Biochemist: The target is an Hpt domain-containing protein from Rhodobacterales, and the binder is a nanobody.

The target sequence: MIDWNKVHELREDIGREDFSEVVDLFLEEVELTIAALGNADRSMEHDLHFLKGSASNLGFVAFADLCRQGETAASQGNAGKVNVPEIVGIYRDSKDAFLTDFDLKLAG

The starting nanobody: EVQLVESGGGVVQPGGSLRLSCAASGFDFEDAIMSWVRQAPGKGPEWVSYILNNGFFSRYADSVKGRFTISRDNSKNTLYLQMNSLRPEDTALYYCAKPQGGNVRTNFDLSSQGTLVTVSS

The two are predicted to dock like this:
Amino acid sequence: MIDWNKVHELREDIGREDFSEVVDLFLEEVELTIAALGNADRSMEHDLHFLKGSASNLGFVAFADLCRQGETAASQGNAGKVNVPEIVGIYRDSKDAFLTDFDLKLAG
Amino acid sequence: EVQLVESGGGVVQPGGSLRLSCAASGFDFEDAIMSWVRQAPGKGPEWVSYILNNGFFSRYADSVKGRFTISRDNSKNTLYLQMNSLRPEDTALYYCAKPQGGNVRTNFDLSSQGTLVTVSS
Repeated sequence: MIDWNKVHELREDIGREDFSEVVDLFLEEVELTIAALGNADRSMEHDLHFLKGSASNLGFVAFADLCRQGETAASQGNAGKVNVPEIVGIYRDSKDAFLTDFDLKLAG
Repeated sequence: EVQLVESGGGVVQPGGSLRLSCAASGFDFEDAIMSWVRQAPGKGPEWVSYILNNGFFSRYADSVKGRFTISRDNSKNTLYLQMNSLRPEDTALYYCAKPQGGNVRTNFDLSSQGTLVTVSS
């Protein structure tokens, strides 16, 4: 669900202060995008591409994989077949796992 | 092997603009944090900016904030630096860098040639 080695590596690369800001921005931007996912005035493919890229940065690998699958389906004209409830569900599970284990996995 | 080739430098008047490019090869560009670093004559290297692998987040040194914009095009394996409102103190040899682990603001590999920017009347 979470690639903690990737999370550790990012934090070490940019420092604790910048990393905290990236986490806050990620959660805010991703949740805004998820809430709008499937709206008629938005591109499903574009939104899933953004979610995939953002998720990969923070090691949300299960969420990123579902976003990638949905992006591919949308690019092939199958946006109506994208399982939005499943994508939202895996995000919530990933966020809960991330925040629950944050201090334990990133202690130091 | 990692190759970084900078271009777009030149001589420009104060207040002018330049856009630097960095062509990258030999590594997975879209998985790498990328940085710009500059070295003024007679000084040590100074970190300018970094950008996350998907371009979602970027950070700037205070000396360039509001004037410089880092960006990337992962489809072309290219990093950019748009420099506006240039000042004489921006005169330096500019390098793009792939951080080698540790802090991206202080841990540089500057083995490339760089591109020279001269801001002068």

Where do they meet?

Structural biologist: On a helical surface of the target, where acidic Asp13, Asp18 and Glu21 accompany hydrophobic Ile14, Val22, Leu25 and Phe50. Numbering is sequential along each chain, with no antibody scheme. All structures and outcomes here are computed predictions about the interface, not measurements.

Biochemist: What does the nanobody swap N103G do?

Structural biologist: Asn103 only grazes the target's Glu12 and Asp13. The swap is predicted to be neutral and is not kept. Glycine grazes the same pair, so the side chain probably contributes little.

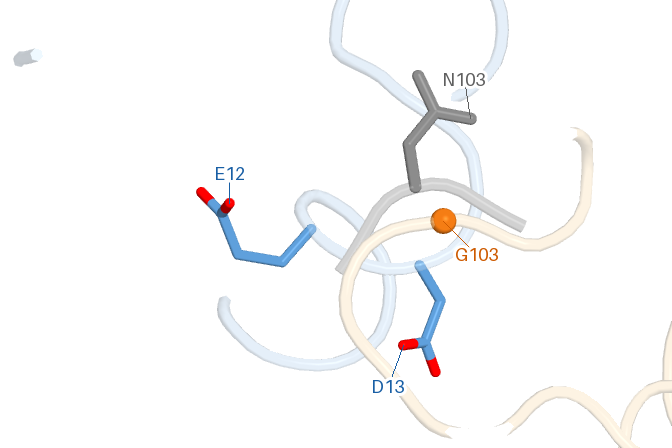
N103G, with the old side chain in gray, the new residue in orange, and target Glu12 and Asp13 in blue. These views use one predicted model apiece and draw its polar contacts as dashes; the text goes by what most predictions agree on, which may be fewer bonds.

Biochemist: And F57M?

Structural biologist: Phe57 rests against target Glu21 and Val22. Computed binding goes down. No reliable pose emerges, but flexible methionine may be a poor substitute for a broad, rigid ring.

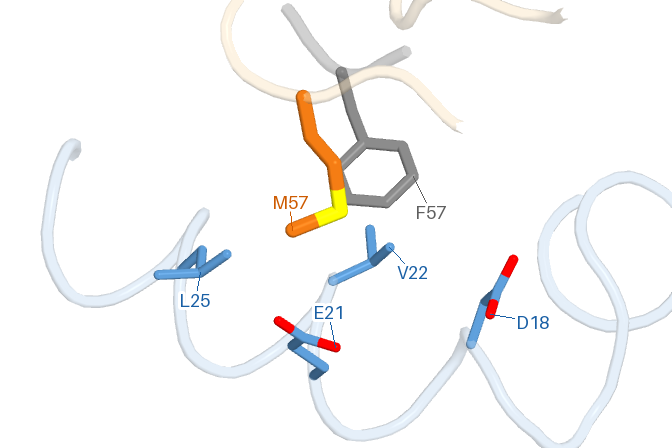
F57M beside target Asp18, Glu21, Val22 and Leu25.

Biochemist: What about N53W?

Structural biologist: Asn53 hydrogen-bonds to target Asn57. The swap is predicted to boost binding, making this the best design so far, on which we build. Trp53 packs against target Leu10 and Asn57, and burying that larger surface plausibly outweighs the lost hydrogen bond.

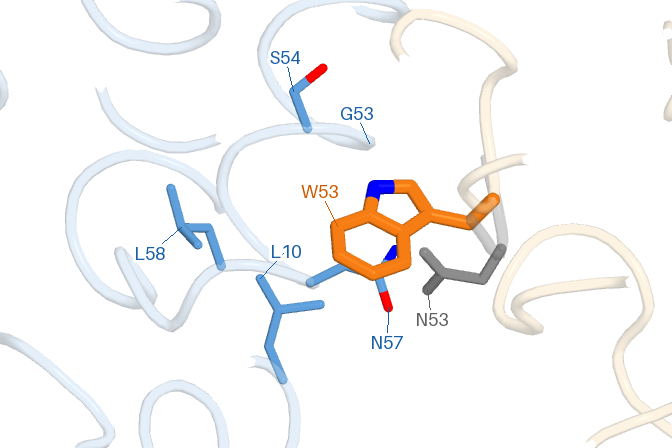
N53W among target Leu10, Ser54, Asn57 and Leu58.

Biochemist: Suppose we add D31F+N103G?

Structural biologist: Asp31 just brushes target Asn57, as Asn103 does Glu12 and Asp13. The design is inferior by the score. Phe31 gains packing with target His49, Phe50 and Gly53, but the binder's Phe56 loses target Val22 and its Val104 loses Ile14. Those losses may outweigh the gain.

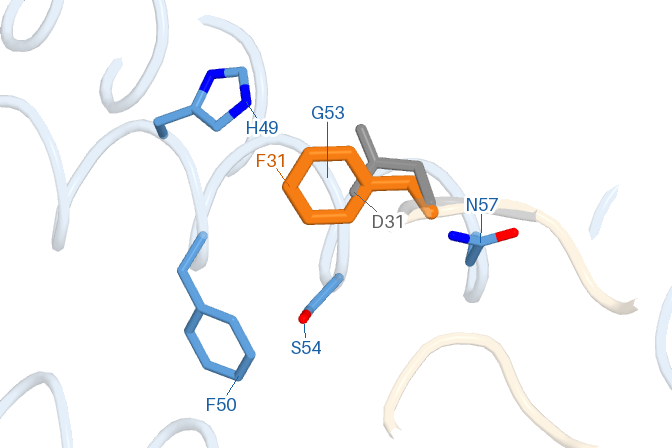
D31F near target His49, Phe50 and Gly53, with the old binder laid onto the new pose.

Biochemist: How does Y50D+L52K+G102Q fare?

Structural biologist: Tyr50 lies against target Ile14 and hydrogen-bonds to Asp18, Leu52 contacts target Val22, and Gly102 skims Glu12 and Asp13. Computed binding goes down sharply, with no dependable pose. An acid near Asp18 and a charge at a hydrophobic contact are both suspects.

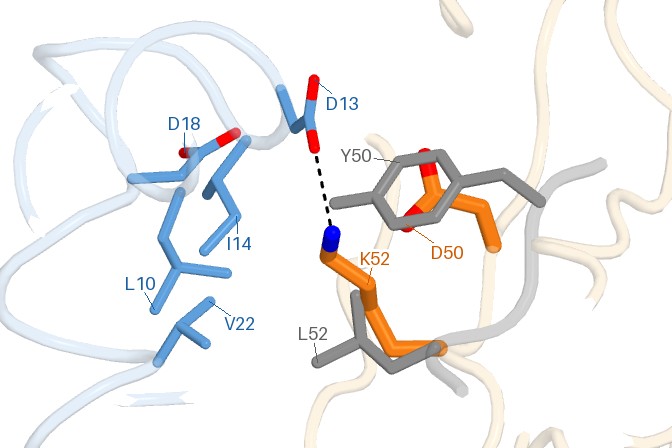
Y50D+L52K beside target Ile14, Asp18 and Val22.

Biochemist: And R59Y?

Structural biologist: Arg59 forms salt bridges with target Asp18 and Glu21. The swap is predicted to diminish binding. Tyrosine hardly reaches either acid, and losing the charge pairing is the likely cost.

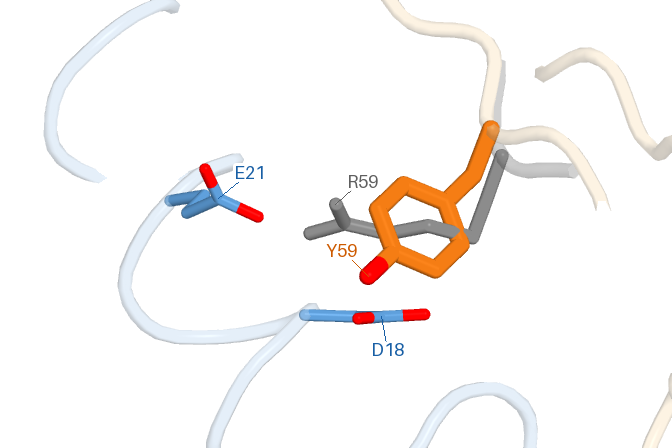
R59Y beside target Asp18 and Glu21.

Biochemist: What happens with L52Y+F56Y+V104A?

Structural biologist: Leu52 meets target Val22, and Phe56 meets Val22, Leu25 and Phe26. Val104 packs against target Asp13 and Ile14, with a backbone-to-backbone hydrogen bond to Asp13. The combination is predicted to be strongly deleterious, and its pose is uncertain. Crowding by the tyrosines or lost packing at 104 could contribute.

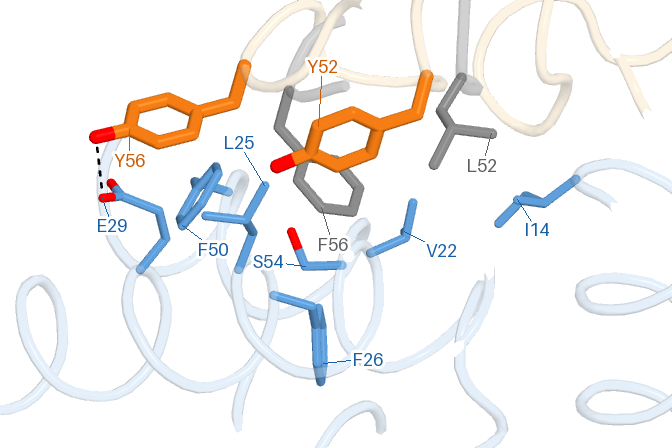
L52Y+F56Y near target Val22, Leu25 and Phe26.

Biochemist: And L52D+G102R+V104R?

Structural biologist: Leu52 and Val104 cover target Val22, Asp13 and Ile14, while Gly102 lightly touches Glu12 and Asp13. This design is far inferior by the score, without a trustworthy pose. Arginines might seem suited to an acidic surface, but replacing two hydrophobic contacts with charges probably costs too much.

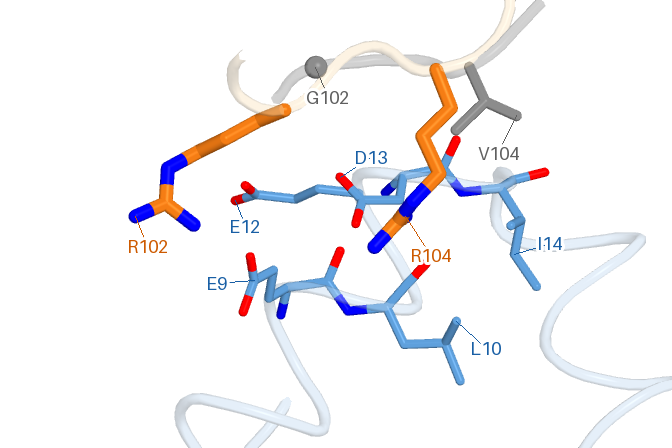
G102R+V104R near target Glu12, Asp13 and Ile14, with the variant laid onto the earlier design's pose.

Biochemist: What about W53H+N54E+N103K?

Structural biologist: Trp53 sits against target Leu10 and Asn57, Asn54 hydrogen-bonds to target Ser54, and Asn103 grazes Glu12 and Asp13. Computed binding goes down. His53 hydrogen-bonds to Asn57 but misses Leu10, Glu54 lies against target Gly53, Ser56 and Asn57, and Lys103 stays peripheral. The smaller ring may matter, though the swaps aren't separated.

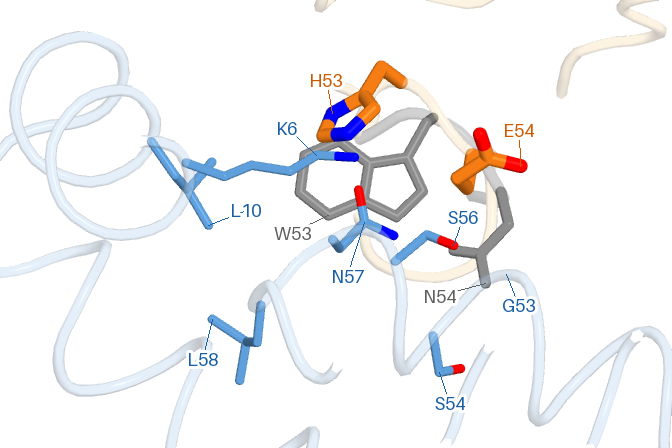
W53H+N54E among target Leu10, Gly53, Ser56 and Asn57.

Biochemist: What does Y50R do?

Structural biologist: Tyr50 engages target Ile14 and Asp18. The swap is predicted to diminish binding greatly, leaving no reliable pose. Arginine could in principle pair with Asp18, so I infer that tyrosine's ring and hydroxyl fit in a way charge cannot replace.

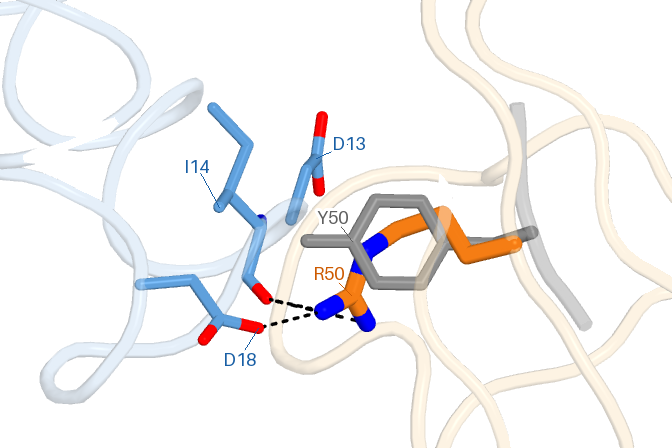
Y50R beside target Asp13, Ile14 and Asp18.

Biochemist: And N103G alone, now that Trp53 is present?

Structural biologist: Asn103 still only skims target Glu12 and Asp13. Computed binding is essentially unchanged, and the swap is left out. The binder's Gly102 and Arg105 gain hydrogen bonds to target Asp13 and Ile14, while Phe56 loses target Val22, apparently with no net benefit.

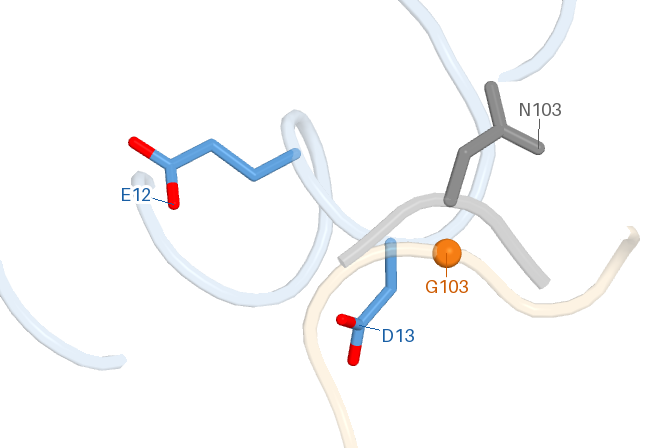
N103G beside target Glu12 and Asp13.

Biochemist: How about Y50D+N103F+R105Y?

Structural biologist: Tyr50 hydrogen-bonds to target Asp18, Arg105 forms a salt bridge with it, and Asn103 sits at the edge. Computed binding goes down steeply. The pose is unresolved, but removing two partners of Asp18 and putting an acid nearby probably turns attraction into repulsion.

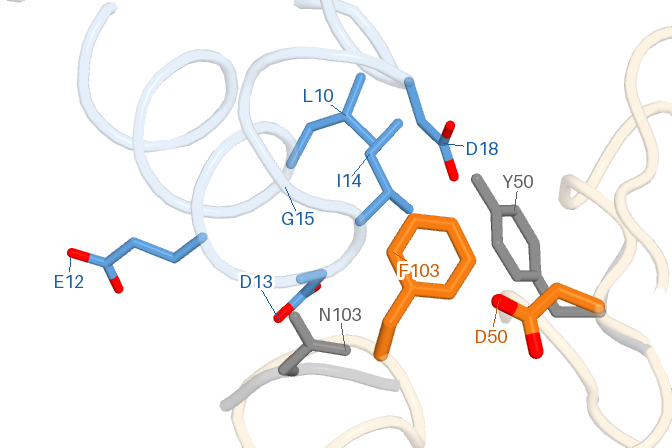
Y50D+N103F near target Asp13, Ile14 and Asp18, with the variant laid onto the earlier design's pose.

Biochemist: And D31F+N54I?

Structural biologist: Asp31 brushes target Asn57, and Asn54 hydrogen-bonds to target Ser54. The pair is predicted to be beneficial and joins Trp53 in the best design so far. Phe31 packs against target His49, Phe50 and Gly53, with a backbone hydrogen bond to Asn57. Ile54 covers target Leu25, Phe26, Glu29 and Phe50, while the binder's Phe56 loses its packing. Trp53 now supplies the hydrogen bond to Ser54. Since D31F did not help alongside N103G, Ile54's fit to this largely hydrophobic patch may be the difference, although the two swaps could cooperate.

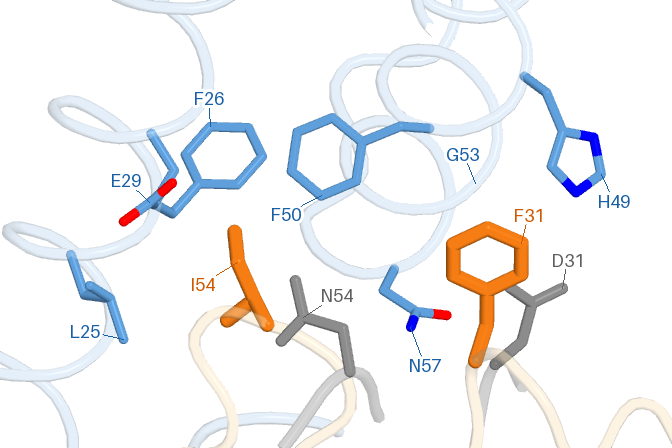
D31F+N54I near target Leu25, Phe26, His49 and Phe50, with the old binder laid onto the new pose.

Biochemist: From there, what does F31Y+G101Y+R105H do?

Structural biologist: Phe31 holds the contacts just described, and Gly101 grazes target Asp13. Arg105 pairs with target Glu17 and Asp18 and hydrogen-bonds to the Ile14 backbone. The design is far inferior by the score. Tyr31 preserves its predecessor's contacts and Tyr101 reaches target Glu9, but His105 makes no steady contact. Losing arginine's reach and charge seems the likeliest cause.

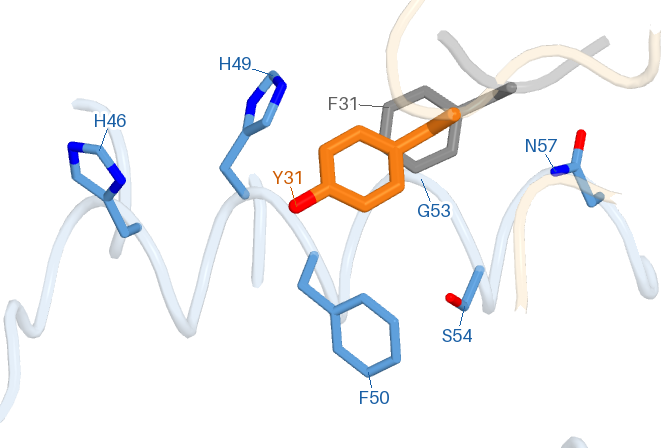
F31Y beside target His49, Phe50, Gly53 and Asn57.

Biochemist: And W53G?

Structural biologist: Trp53 packs against target Leu10, Ser54 and Asn57 and hydrogen-bonds to Ser54. The swap is predicted to be severely deleterious. Glycine scarcely touches Asn57, and the binder's Phe31 and Ile54 also lose contacts, suggesting that tryptophan helps seat its neighbours.

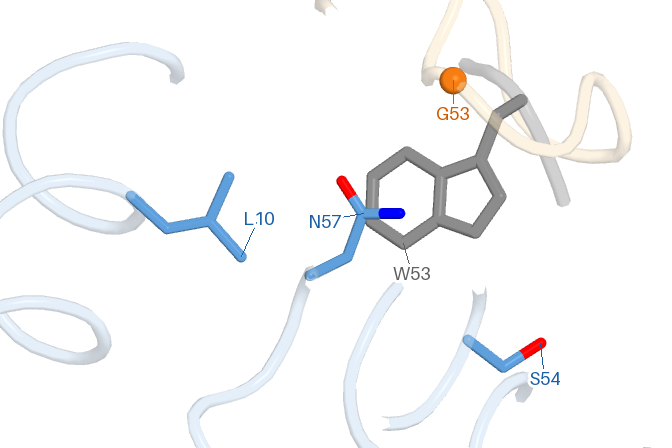
W53G beside target Leu10, Ser54 and Asn57.

Biochemist: What about I54G+V104L?

Structural biologist: Ile54 covers the target patch around Leu25 and Phe50, and Val104 shares a backbone hydrogen bond with target Asp13. Computed binding goes down. Leu104 keeps that bond and adds packing, whereas Gly54 has no stable contact, so the vacated patch probably explains the drop.

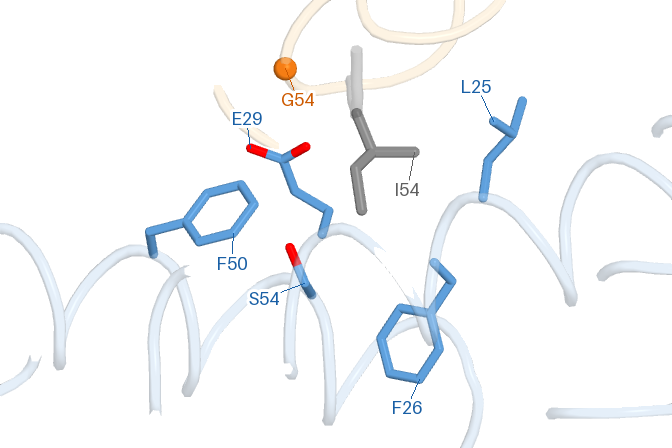
I54G near target Leu25, Phe26, Glu29 and Phe50.

Biochemist: And E30D+I54G+N103R?

Structural biologist: Glu30 hydrogen-bonds to target His49, Ile54 fills the same patch, and Asn103 now shares a backbone hydrogen bond with target Glu12. The set is predicted to diminish binding greatly. Asp30 keeps its bond, but Gly54 only grazes Phe50, Arg103 loses the backbone bond, and Arg105 lets go of target Ile14 and Glu17. Losses in both regions probably add up.

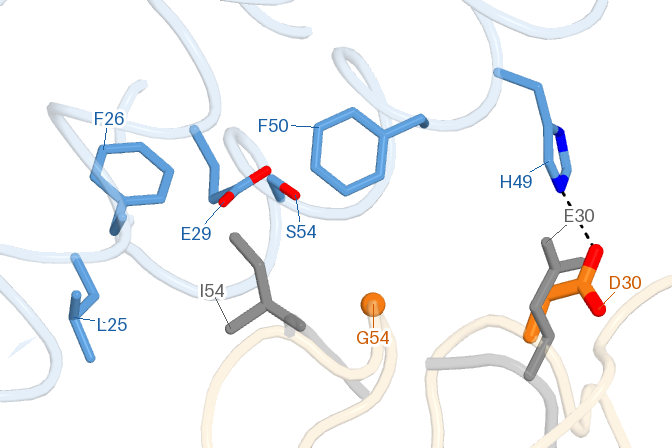
E30D+I54G near target Leu25, Phe26, His49 and Phe50.

Biochemist: How does F56V+S58T+V104I fare?

Structural biologist: Phe56 and Ser58 have no steady target contact at this point, and Val104 has its backbone bond to target Asp13. Computed binding goes up, and all three swaps are kept. Val56 meets target Leu25, Ile104 retains the bond while packing against Asp13, and Thr58 stays out of contact. Trp53 also reaches target Leu58, although Ile54 loses Phe26 and Arg105 loses Glu17. A closer fit at 56 and 104 is plausible, but no single swap can take the credit.

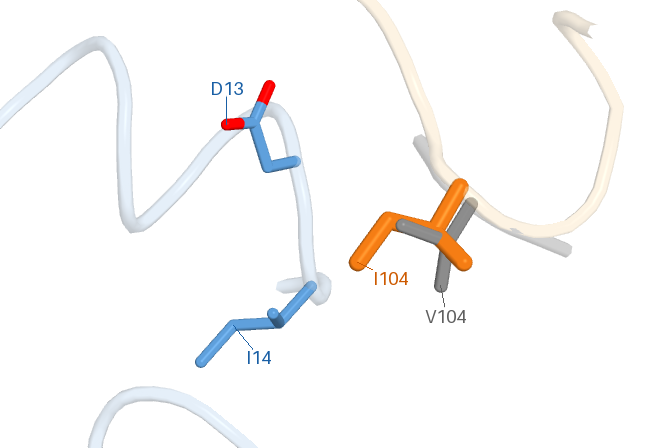
V104I beside target Asp13 and Ile14.

Biochemist: Which design is best overall?

Structural biologist: The one carrying D31F+N53W+N54I+F56V+S58T+V104I. It is far superior to the start by the score, with a confidently predicted interface.

Its sequence: EVQLVESGGGVVQPGGSLRLSCAASGFDFEFAIMSWVRQAPGKGPEWVSYILWIGVFTRYADSVKGRFTISRDNSKNTLYLQMNSLRPEDTALYYCAKPQGGNIRTNFDLSSQGTLVTVSS

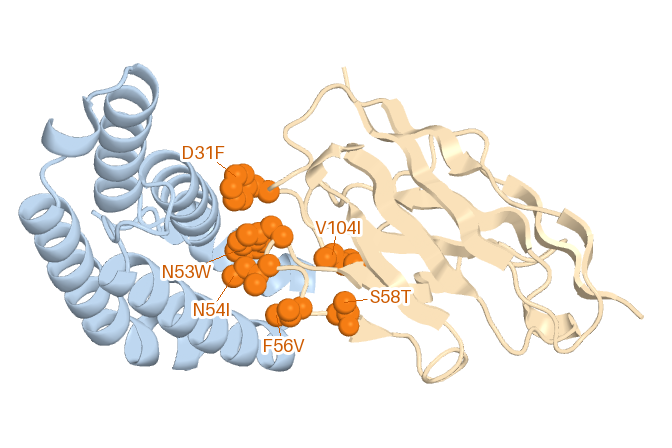
The final complex, with the target in pale blue, the binder in pale orange, and side chains that differ from the start as orange spheres.

Biochemist: So what does this target want from a binder?

Structural biologist: The predictions favor hydrophobic packing together with well-placed positive charge. Binder position 53 prefers a large aromatic, tryptophan, against target Leu10, Ser54, Asn57 and Leu58. Position 54 suits a branched hydrophobe against target Leu25 and Phe50, accompanied by Phe31 against target His49 and Phe50. The binder's Tyr50, Leu52 and Phe57 cover target Ile14 and Val22. Arg59 pairs with target Asp18 and Glu21, and Arg105 with Asp18. Aliphatic side chains fit at 56 and 104, with 104 keeping its backbone bond to target Asp13.

The predictions disfavor shrinking 53 or 54 to glycine, giving up the ring at 57 or either arginine, and placing charges at 50, 52 or 104, though several of those warnings rest on combined swaps.